# A nanobody against restriction endonuclease subunit S

The nanobody covers a surface of restriction endonuclease subunit S made of a helix, carrying both acidic and nonpolar side chains, and a neighbouring loop that leads into a leucine and a proline. All structures and changes in binding described here come from computation, and none has been measured.

Target sequence, possibly a single domain: MVMKLAKITELANIERSSGRVYPAGCTLIQISATRGQVLYHAEEAEIPSHYAVFLPNDMVLPKYLYHAISCQAGHFIYTVQTGLNIQMDTLNEMKLKIHTDLEKQAEIVKYLDVIEKMEAKEEATIDLLKQAKQTNLSKMFVG

Starting nanobody: DVQLQASGGGSVQAGGSLRLSCVASQNISDMPFVGWYRQVPGSQRERVALIYETRIRSAGSVEGRFTISRDNAKNSIYLQMNNLKPEDSAVYYCRALLDKFYWGQGTQVTVSS

Predicted complex (target, then binder):
């Protein structure tokens, strides 16, 4: 019972990238020529100007905010798009349901990290199986 | 299982300093969340300070007086406590997240006025 519906401006500062170096732990939404891409930068980096940068405050752990946006904001991003662009000021209206307990946020991120690792392992296995199939098919049709 | 051994508690007069240490039985480089908590008898444990990846947060009541740090090479988490007040008296616990959260055993801090 420790979740709340929060406006994004309660959780993060939002700015269009100036091309400067941004600190580690930013979430990015592509706002020009966009398909609604949400990215996470775990490290300090220069960020191109076609991104909105979400700098988390003390209410959320950085990667938790990324997952919350990625999981919940797809419909919102779709509805605020005009063509392939998103207007910066419309992003201020985003609302997210978040856990208020930082320890719970950390557990959720840890759980999702495990799932992502498992997913990557499955994708690698699938790639190996595709290679094996292709090799065997080539041998069968070459003769 | 991860085991966390907290030490460095003791008695000190108001205005004094203490440094708490917490040594983990496993490599803490893989632990994205480490923190210090404290408990006064009859109350719930409260977060005092945390490190999440590279970000540090402290409770408002200890802001500017307590500093959390970690030394991955020594497998240790620290809490430097300066300008101690009687209300800081509590059992202090370290905590770390690996596959789940693990608690250290407490170390008593007593601040007399």
């Amino acid at each position: 019972m420790v979740m709340k519906l929060a406006k994004i401006t309660e959780l993060a500062n939002i700015e269009r990238s100036s091309g400067r170096v941004y600190p580690a732990g930013c979430t990015l939404i592509q706002i020009s020529a966009t398909r609604g891409q949400v990215l996470y930068h775990a490290e300090e980096a220069e960020i191109p100007s076609h991104y909105a940068v979400f700098l988390p405050n003390d209410m959320v752990l950085p990667k938790y905010l990324y997952h919350a946006i990625s999981c919940q904001a797809g419909h919102f991003i779709y509805t605020v798009q005009t063509g392939l662009n998103i207007q910066m000021d419309t992003l201020n209206e985003m609302k997210l349901k978040i856990h208020t307990d930082l320890e719970k946020q950390a557990e959720i991120v840890k759980y999702l990290d495990v799932i992502e690792k498992m997913e990557a392992k499955e994708e690698a296995t699938i790639d190996l199986l595709k290679q094996a199939k292709q090799t065997n098919l080539s041998k069968m049709f070459v003769g | 299982d991860v085991q966390l051994q907290a030490s460095g508690g003791g008695s000190v007069q108001a205005g004094g300093s203490l440094r708490l240490s917490c040594v983990a039985s496993q490599n803490i480089s893989d632990m994205p969340f480490v923190g210090w908590y404290r408990q006064v008898p009859g109350s719930q444990r409260e977060r005092v300070a945390l490190i999440y990846e590279t970000r540090i947060r402290s409770a408002g009541s200890v802001e500017g007086r307590f500093t959390i740090s970690r030394d991955n090479a020594k497998n240790s988490i620290y809490l430097q406590m300066n300008n101690l007040k009687p209300e800081d008296s509590a059992v202090y616990y370290c905590r770390a997240l690996l596959d789940k959260f693990y608690w250290g055993q407490g170390t008593q801090v007593t601040v007399s006025s």

Numbering runs sequentially along each chain and follows no antibody scheme. Mutations are always in the binder, and each mutant is built from and compared with the working design, the best so far.

## The helix face and the rim

The first mutant combines E53R and F101Y. The binder's Glu53, in CDR2, grazes target Tyr40, while its Phe101, in CDR3, lies against Glu103 and Glu107 of the target helix. The modelled interface deteriorates sharply. No reliable placement emerges, so contacts cannot show whether the charge reversal or the added hydroxyl is responsible.

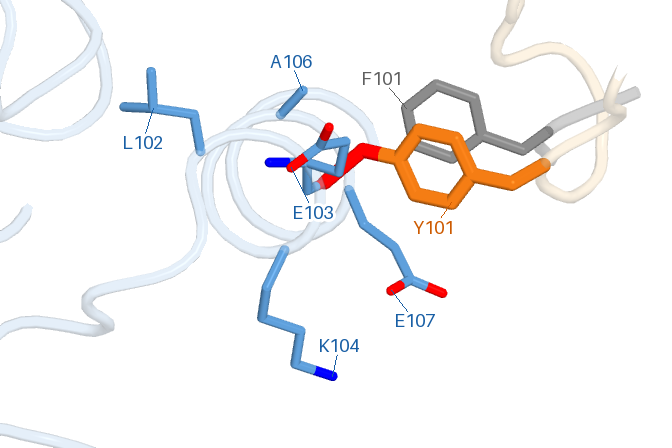
F101Y beside target Glu103, Ala106 and Glu107, with the old side chain gray, the new one orange and target residues blue. Only one of the repeated predictions is pictured each time, with dashes for its possible hydrogen bonds; the discussion ignores those that don't recur across predictions.

F33L and R55N come next. Phe33, in CDR1, touches target Leu61, Leu102, Glu103 and Ala106; Arg55, in CDR2, rests on target Pro62 and hydrogen-bonds to the Ala24 backbone. The pair is predicted to weaken binding. Leu33 reaches only Ala106, and Asn55 keeps Pro62 without the hydrogen bond. Binder Leu97 gains target Lys110, but binder Glu53 comes near the like-charged target Asp113. Both smaller side chains probably leave useful surface uncovered.

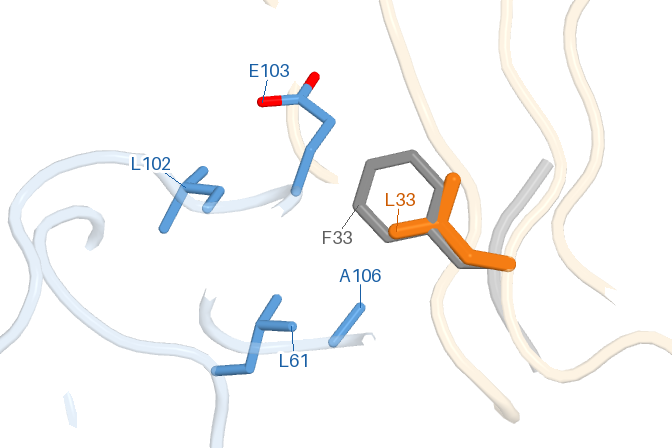
F33L with target Leu61, Leu102, Glu103 and Ala106.

## The Leu61–Pro62 patch and its neighbours

Y52F removes the hydroxyl from a CDR2 ring lying over target Leu61 and Pro62, and L97V shortens a CDR3 side chain touching target Ala106. Together they are predicted to weaken binding greatly. The complex cannot be modelled with confidence, leaving it unexplained why such conservative mutations cost so much.

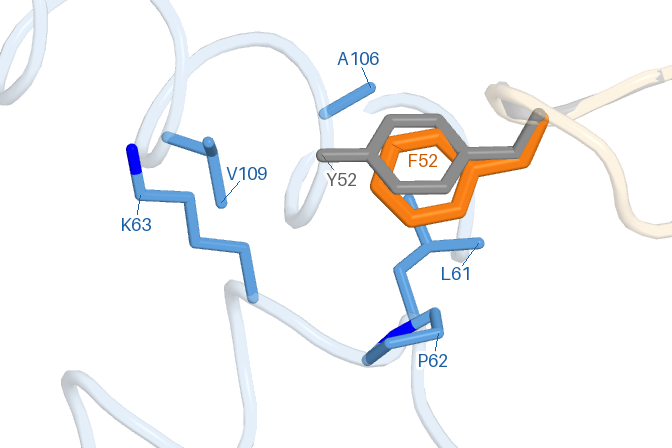
Y52F, overlaid on the working design's pose, near target Leu61, Pro62 and Lys63.

Another mutant pairs Y52L with F101Y, changing the rings that meet target Leu61 and Pro62 on one side and Glu103 and Glu107 on the other. A large deterioration of the modelled interface follows, with no dependable pose. Leucine may cover the patch less well than a flat ring, although Tyr101, shared with the first mutant, is also suspect.

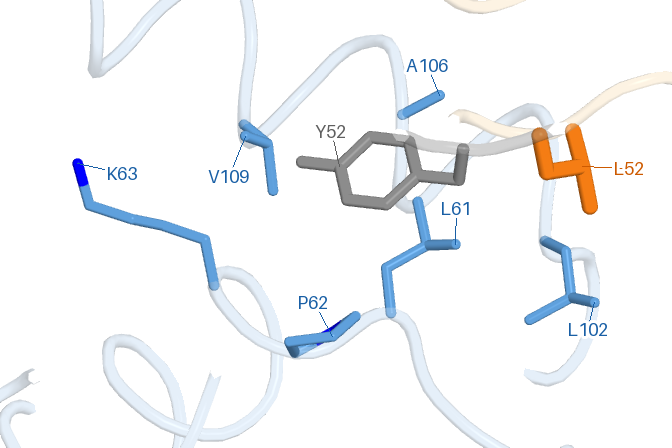
Y52L with target Leu61, Pro62 and Lys63.

L50R and R57Y both lie in CDR2. Leu50 only brushes target Leu102. Arg57 lies along target Asp58, forms a salt bridge with it, and hydrogen-bonds to the backbone of target Asn57, Asp58 and Val60. Predicted binding is much weaker, and the binder finds no convincing position. Either a charge beside Leu102 or the loss of the arginine's polar network could be the cause.

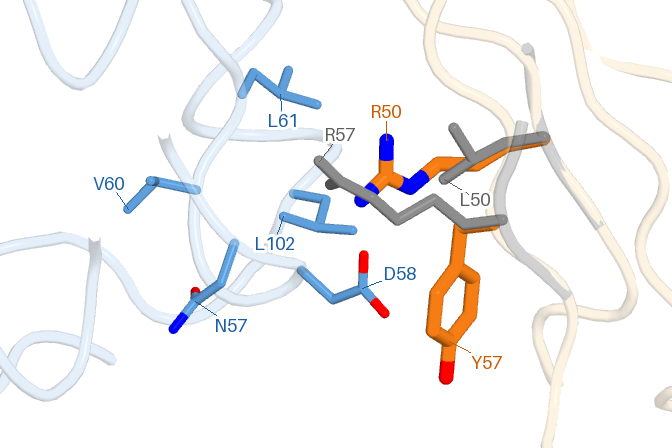
R57Y and L50R, overlaid on the working design's pose, with target Asp58, Val60, Leu61 and Leu102.

Y52I and R55Y alter both binder residues that touch target Pro62, along with Tyr52's contact with Leu61 and Arg55's bond to the Ala24 backbone. The modelled interface deteriorates severely. Without a trustworthy structure, it is only a guess that a ring at 55 cannot make up for losing the ring at 52 and the positive charge.

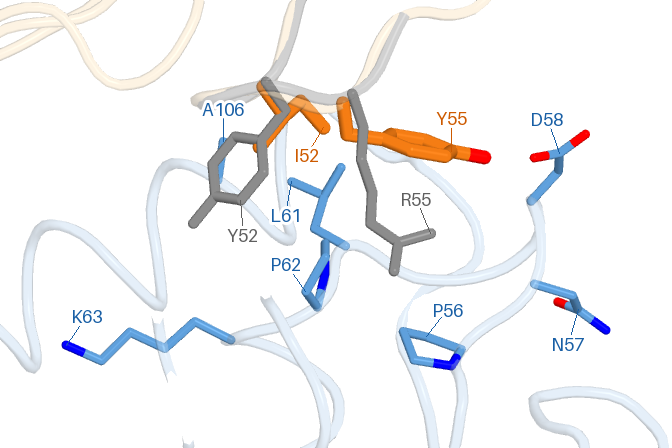
R55Y and Y52I, overlaid on the working design's pose, near target Asp58, Leu61 and Pro62.

## The Asp58 loop and the flanking helix

R57Y is next combined with L98G. Arg57 holds the target loop through its backbone bonds and the Asp58 salt bridge, whereas Leu98, in CDR3, hardly reaches target Lys110. The modelled interface improves, and both mutations enter the working design.

Tyr57 lies against target Asp58, Leu61 and Leu102 and keeps a hydrogen bond to the Val60 backbone. The backbone of Gly98 bonds to target Lys110, which binder Leu97 now touches too, although Phe33 loses target Leu61. Tyrosine plausibly suits a site with nonpolar side chains beside exposed backbone, and glycine may let CDR3 settle closer to the helix. Credit cannot be divided, but the earlier L50R/R57Y result now points toward Arg50, unless Tyr57 depends on Gly98.

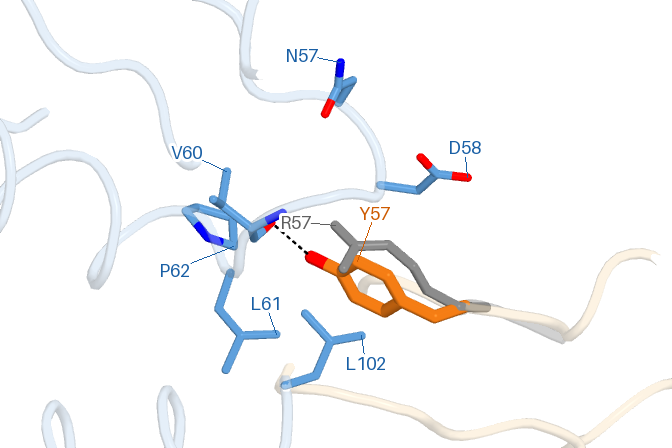
R57Y with target Asp58, Val60, Leu61 and Leu102.

Y57K and F101H replace that tyrosine, which spans the target loop and Leu102, and the phenylalanine against target Glu103 and Glu107. This mutant is predicted to weaken binding drastically, and no credible pose is found. Lysine restores a positive charge near Asp58, but it and the smaller, more polar histidine presumably provide less nonpolar cover.

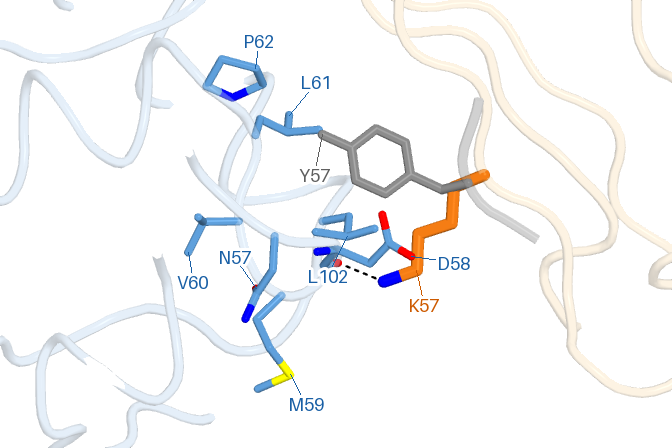
Y57K with target Asp58, Val60, Leu61 and Leu102.

The following mutant carries R55K and F101W. In the working design, Arg55 touches target Pro62 and bonds to the Pro56 backbone, and Phe101 still meets target Glu103 and Glu107. The combination is predicted to strengthen binding and becomes the working design.

Lys55 keeps Pro62 and forms a salt bridge with target Asp58, the charge left unpaired by R57Y. Trp101 adds target Ala106 and a hydrogen bond to Glu107, probably because indole offers both a broader face and an NH donor. Elsewhere, Phe33 regains target Leu61, Tyr52 reaches target Lys63 and Glu53 bonds to target Tyr40, while Gly98 loses its bond to Lys110. Either mutation, or both, may account for the gain.

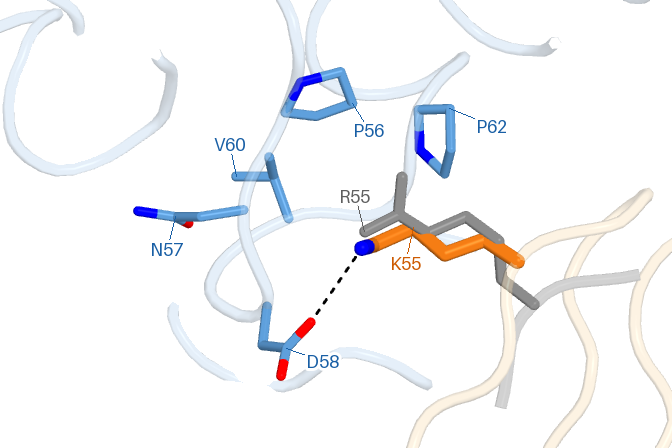
R55K with target Pro56, Asp58 and Pro62.

K55L and G98Y change the lysine that meets target Asp58 and Pro62 and the glycine now only skimming target Lys110. The modelled interface deteriorates greatly, with no well-defined arrangement of the chains. Leucine cannot form the salt bridge, and tyrosine may crowd CDR3, but both explanations are inferences.

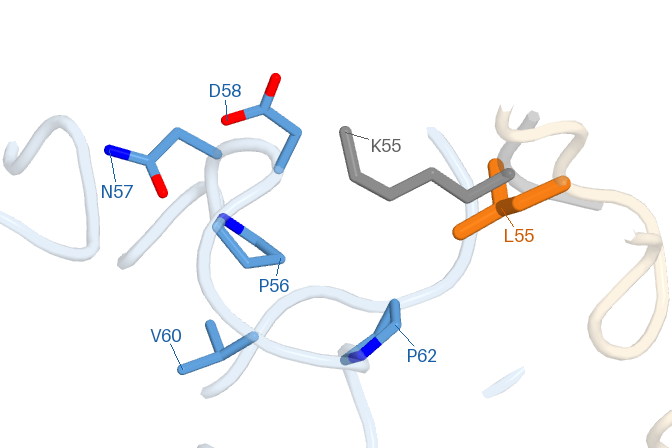
K55L with target Asp58, Val60 and Pro62.

Y57G removes the side chain lying against target Asp58, Val60, Leu61 and Leu102 and bonded to the Val60 backbone. It comes with D99N, at a CDR3 residue whose backbone bonds to target Lys110. Binding is predicted to be far weaker. Gly57 makes no lasting contact, and Asn99 only grazes Lys110. Lys55 gains a bond to the backbone of target Asn57, but framework Arg47 loses its salt bridge to target Asp101, and Tyr52 loses target Lys63. The space vacated by the ring is a likely cause, though Asn99 may contribute.

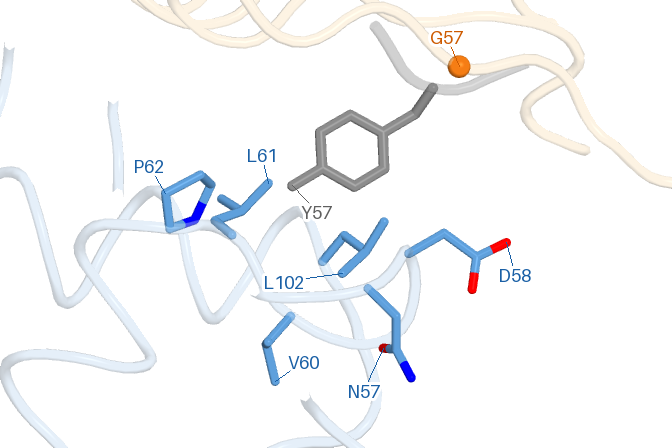
Y57G with target Asp58, Val60, Leu61 and Leu102.

K55N and W101F revisit the lysine paired with target Asp58 and the tryptophan spanning target Glu103, Ala106 and Glu107. The result is a steep deterioration of the modelled interface. Asn55 has no salt bridge and scarcely meets Pro62, while Phe101 gives up Ala106 and the hydrogen bond to Glu107. Gly98 recovers its bond to target Lys110, but the contacts of Phe33 with Leu61, Tyr52 with Lys63 and Glu53 with Tyr40 disappear. This reversal supports the value of Lys55 and Trp101 together, without separating them.

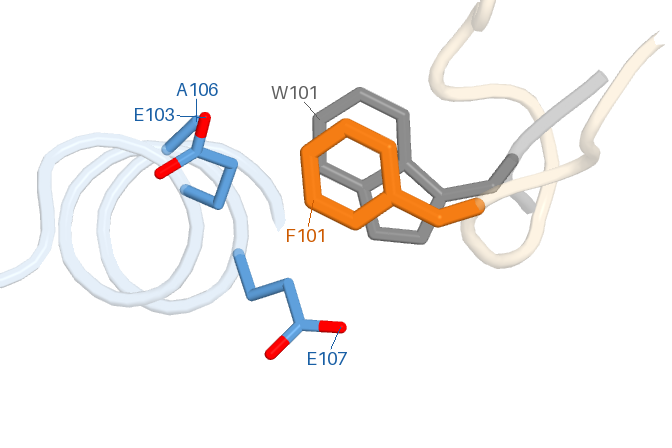
W101F with target Glu103, Ala106 and Glu107.

## The surface between Leu61 and Lys110

L50M and Y52Q change a leucine at the fringe of target Leu102 and Glu103 and the tyrosine covering target Leu61, Pro62 and Lys63. They are predicted to weaken binding substantially. Met50 makes fuller contact with Leu102, but Gln52 retains only Leu61. Phe33 trades target Glu103 for Val109, and the Arg47 bridge to target Asp101 and the Asp99 bond to target Lys110 are lost. Uncovering Pro62 and Lys63 may outweigh anything methionine adds.

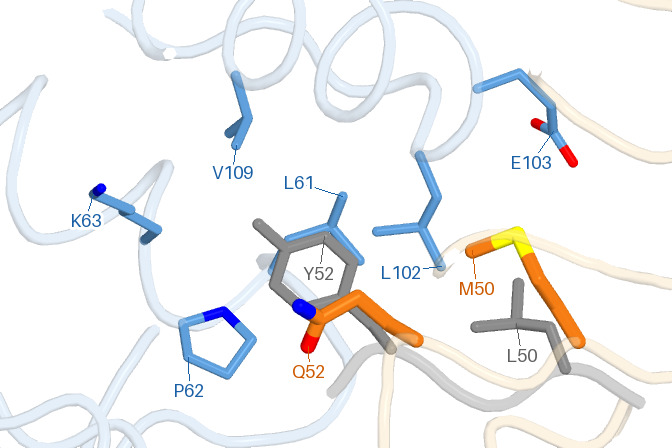
Y52Q and L50M with target Leu61, Pro62, Lys63 and Leu102.

L50K is paired with L97I. Leu50 lightly meets target Leu102 and Glu103, and Leu97 sits against target Ala106 and Lys110. The modelled interface deteriorates heavily, and the pose is too uncertain to read. As with Arg50, a charge may be unwelcome here despite the nearby glutamate; isoleucine's different branching could also disturb the fit.

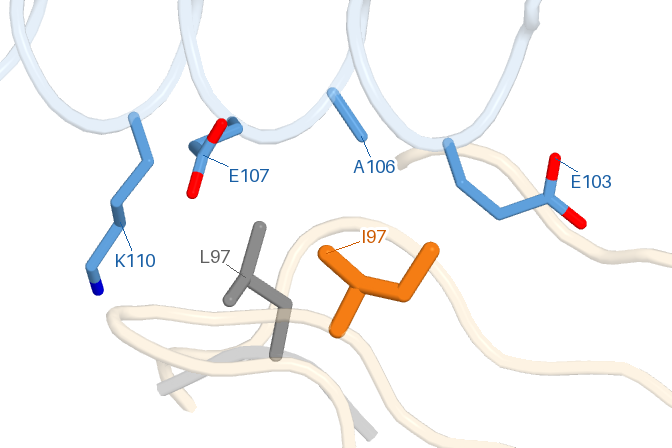
L97I with target Ala106, Glu107 and Lys110.

F33S removes the ring touching target Leu61, Glu103 and Ala106, and E53Y replaces the glutamate bonded to target Tyr40. Predicted binding falls a long way. Ser33 just brushes Ala106, and Tyr53 bonds to target Asp113 instead. Binder Pro32, Leu50 and Leu97 gain contacts with target Lys110, Leu102 and Glu107, respectively. However, Tyr52 loses Lys63, Lys55 its salt bridge and Tyr57 its backbone bond, suggesting that the binder shifts toward the helix at the expense of the loop.

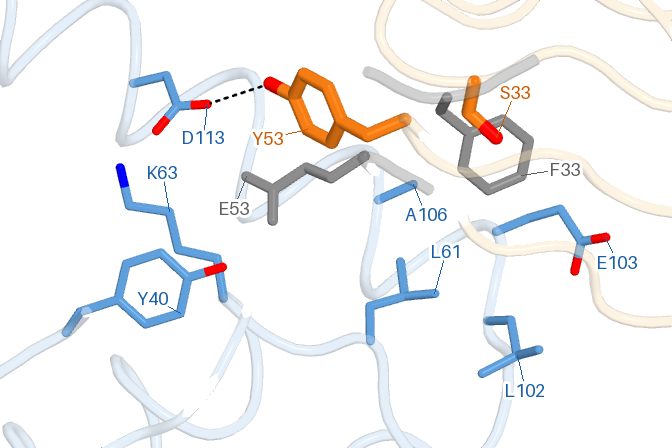
F33S and E53Y with target Tyr40, Leu61, Ala106 and Asp113.

L50N and L97A put a polar side chain at the edge of target Leu102 and Glu103 and trim the leucine against target Ala106 and Lys110. This pair is predicted to weaken binding profoundly. No secure pose is available to explain it, although both mutations remove nonpolar surface facing the helix.

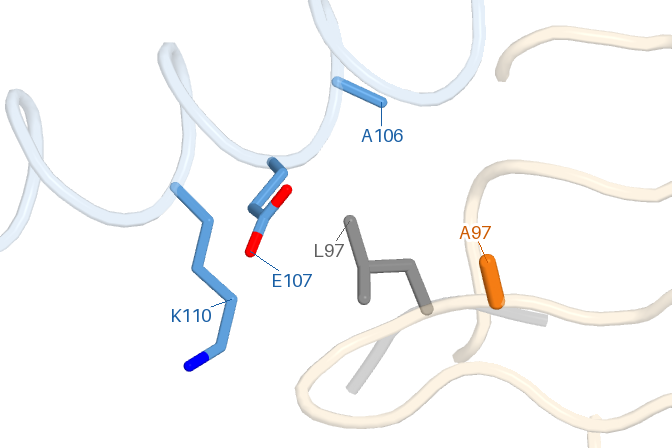
L97A with target Ala106, Glu107 and Lys110.

## The whole interface

The best design overall carries R55K, R57Y, L98G and F101W. It is predicted to bind far better than the starting nanobody, and its modelled interface is moderately confident.

Final sequence: DVQLQASGGGSVQAGGSLRLSCVASQNISDMPFVGWYRQVPGSQRERVALIYETKIYSAGSVEGRFTISRDNAKNSIYLQMNNLKPEDSAVYYCRALGDKWYWGQGTQVTVSS

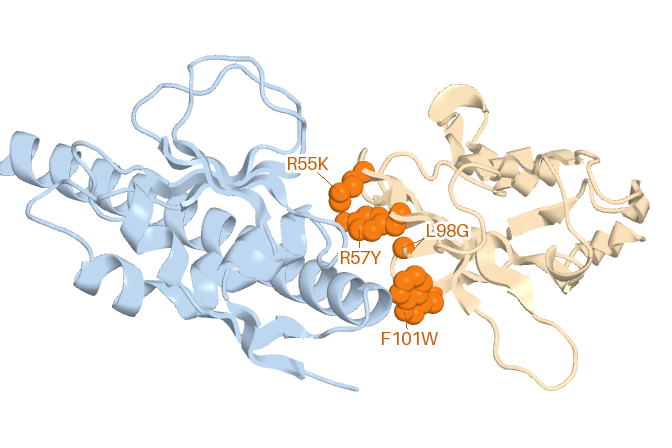
The final complex, with the target pale blue, the binder pale orange and side chains that differ from the start as orange spheres.

The predictions favor aromatic cover across this target: binder Phe33 between Leu61 and the helix, Tyr52 over Leu61, Pro62 and Lys63, Tyr57 reaching Leu102 while bonding to the Val60 backbone, and Trp101 along the helix, bonding to Glu107. They also favor polar partners for the target's acids. Lys55 pairs with Asp58, while the unmutated framework residues Arg47 and Tyr37 engage Glu103, with Arg47 also bridging to target Asp101. The favored design keeps binder Leu50, Glu53 near target Tyr40, and Leu97, Gly98 and Asp99 beside target Lys110.

Because every mutant changes a pair of positions, the cautions for any one position are tentative. The predictions argue against smaller side chains at binder positions 33, 52 and 57, charged or polar ones at 50, uncharged ones at 55, tyrosine at 98, tyrosine or histidine at 101, and even conservative replacements of Tyr52 and Leu97.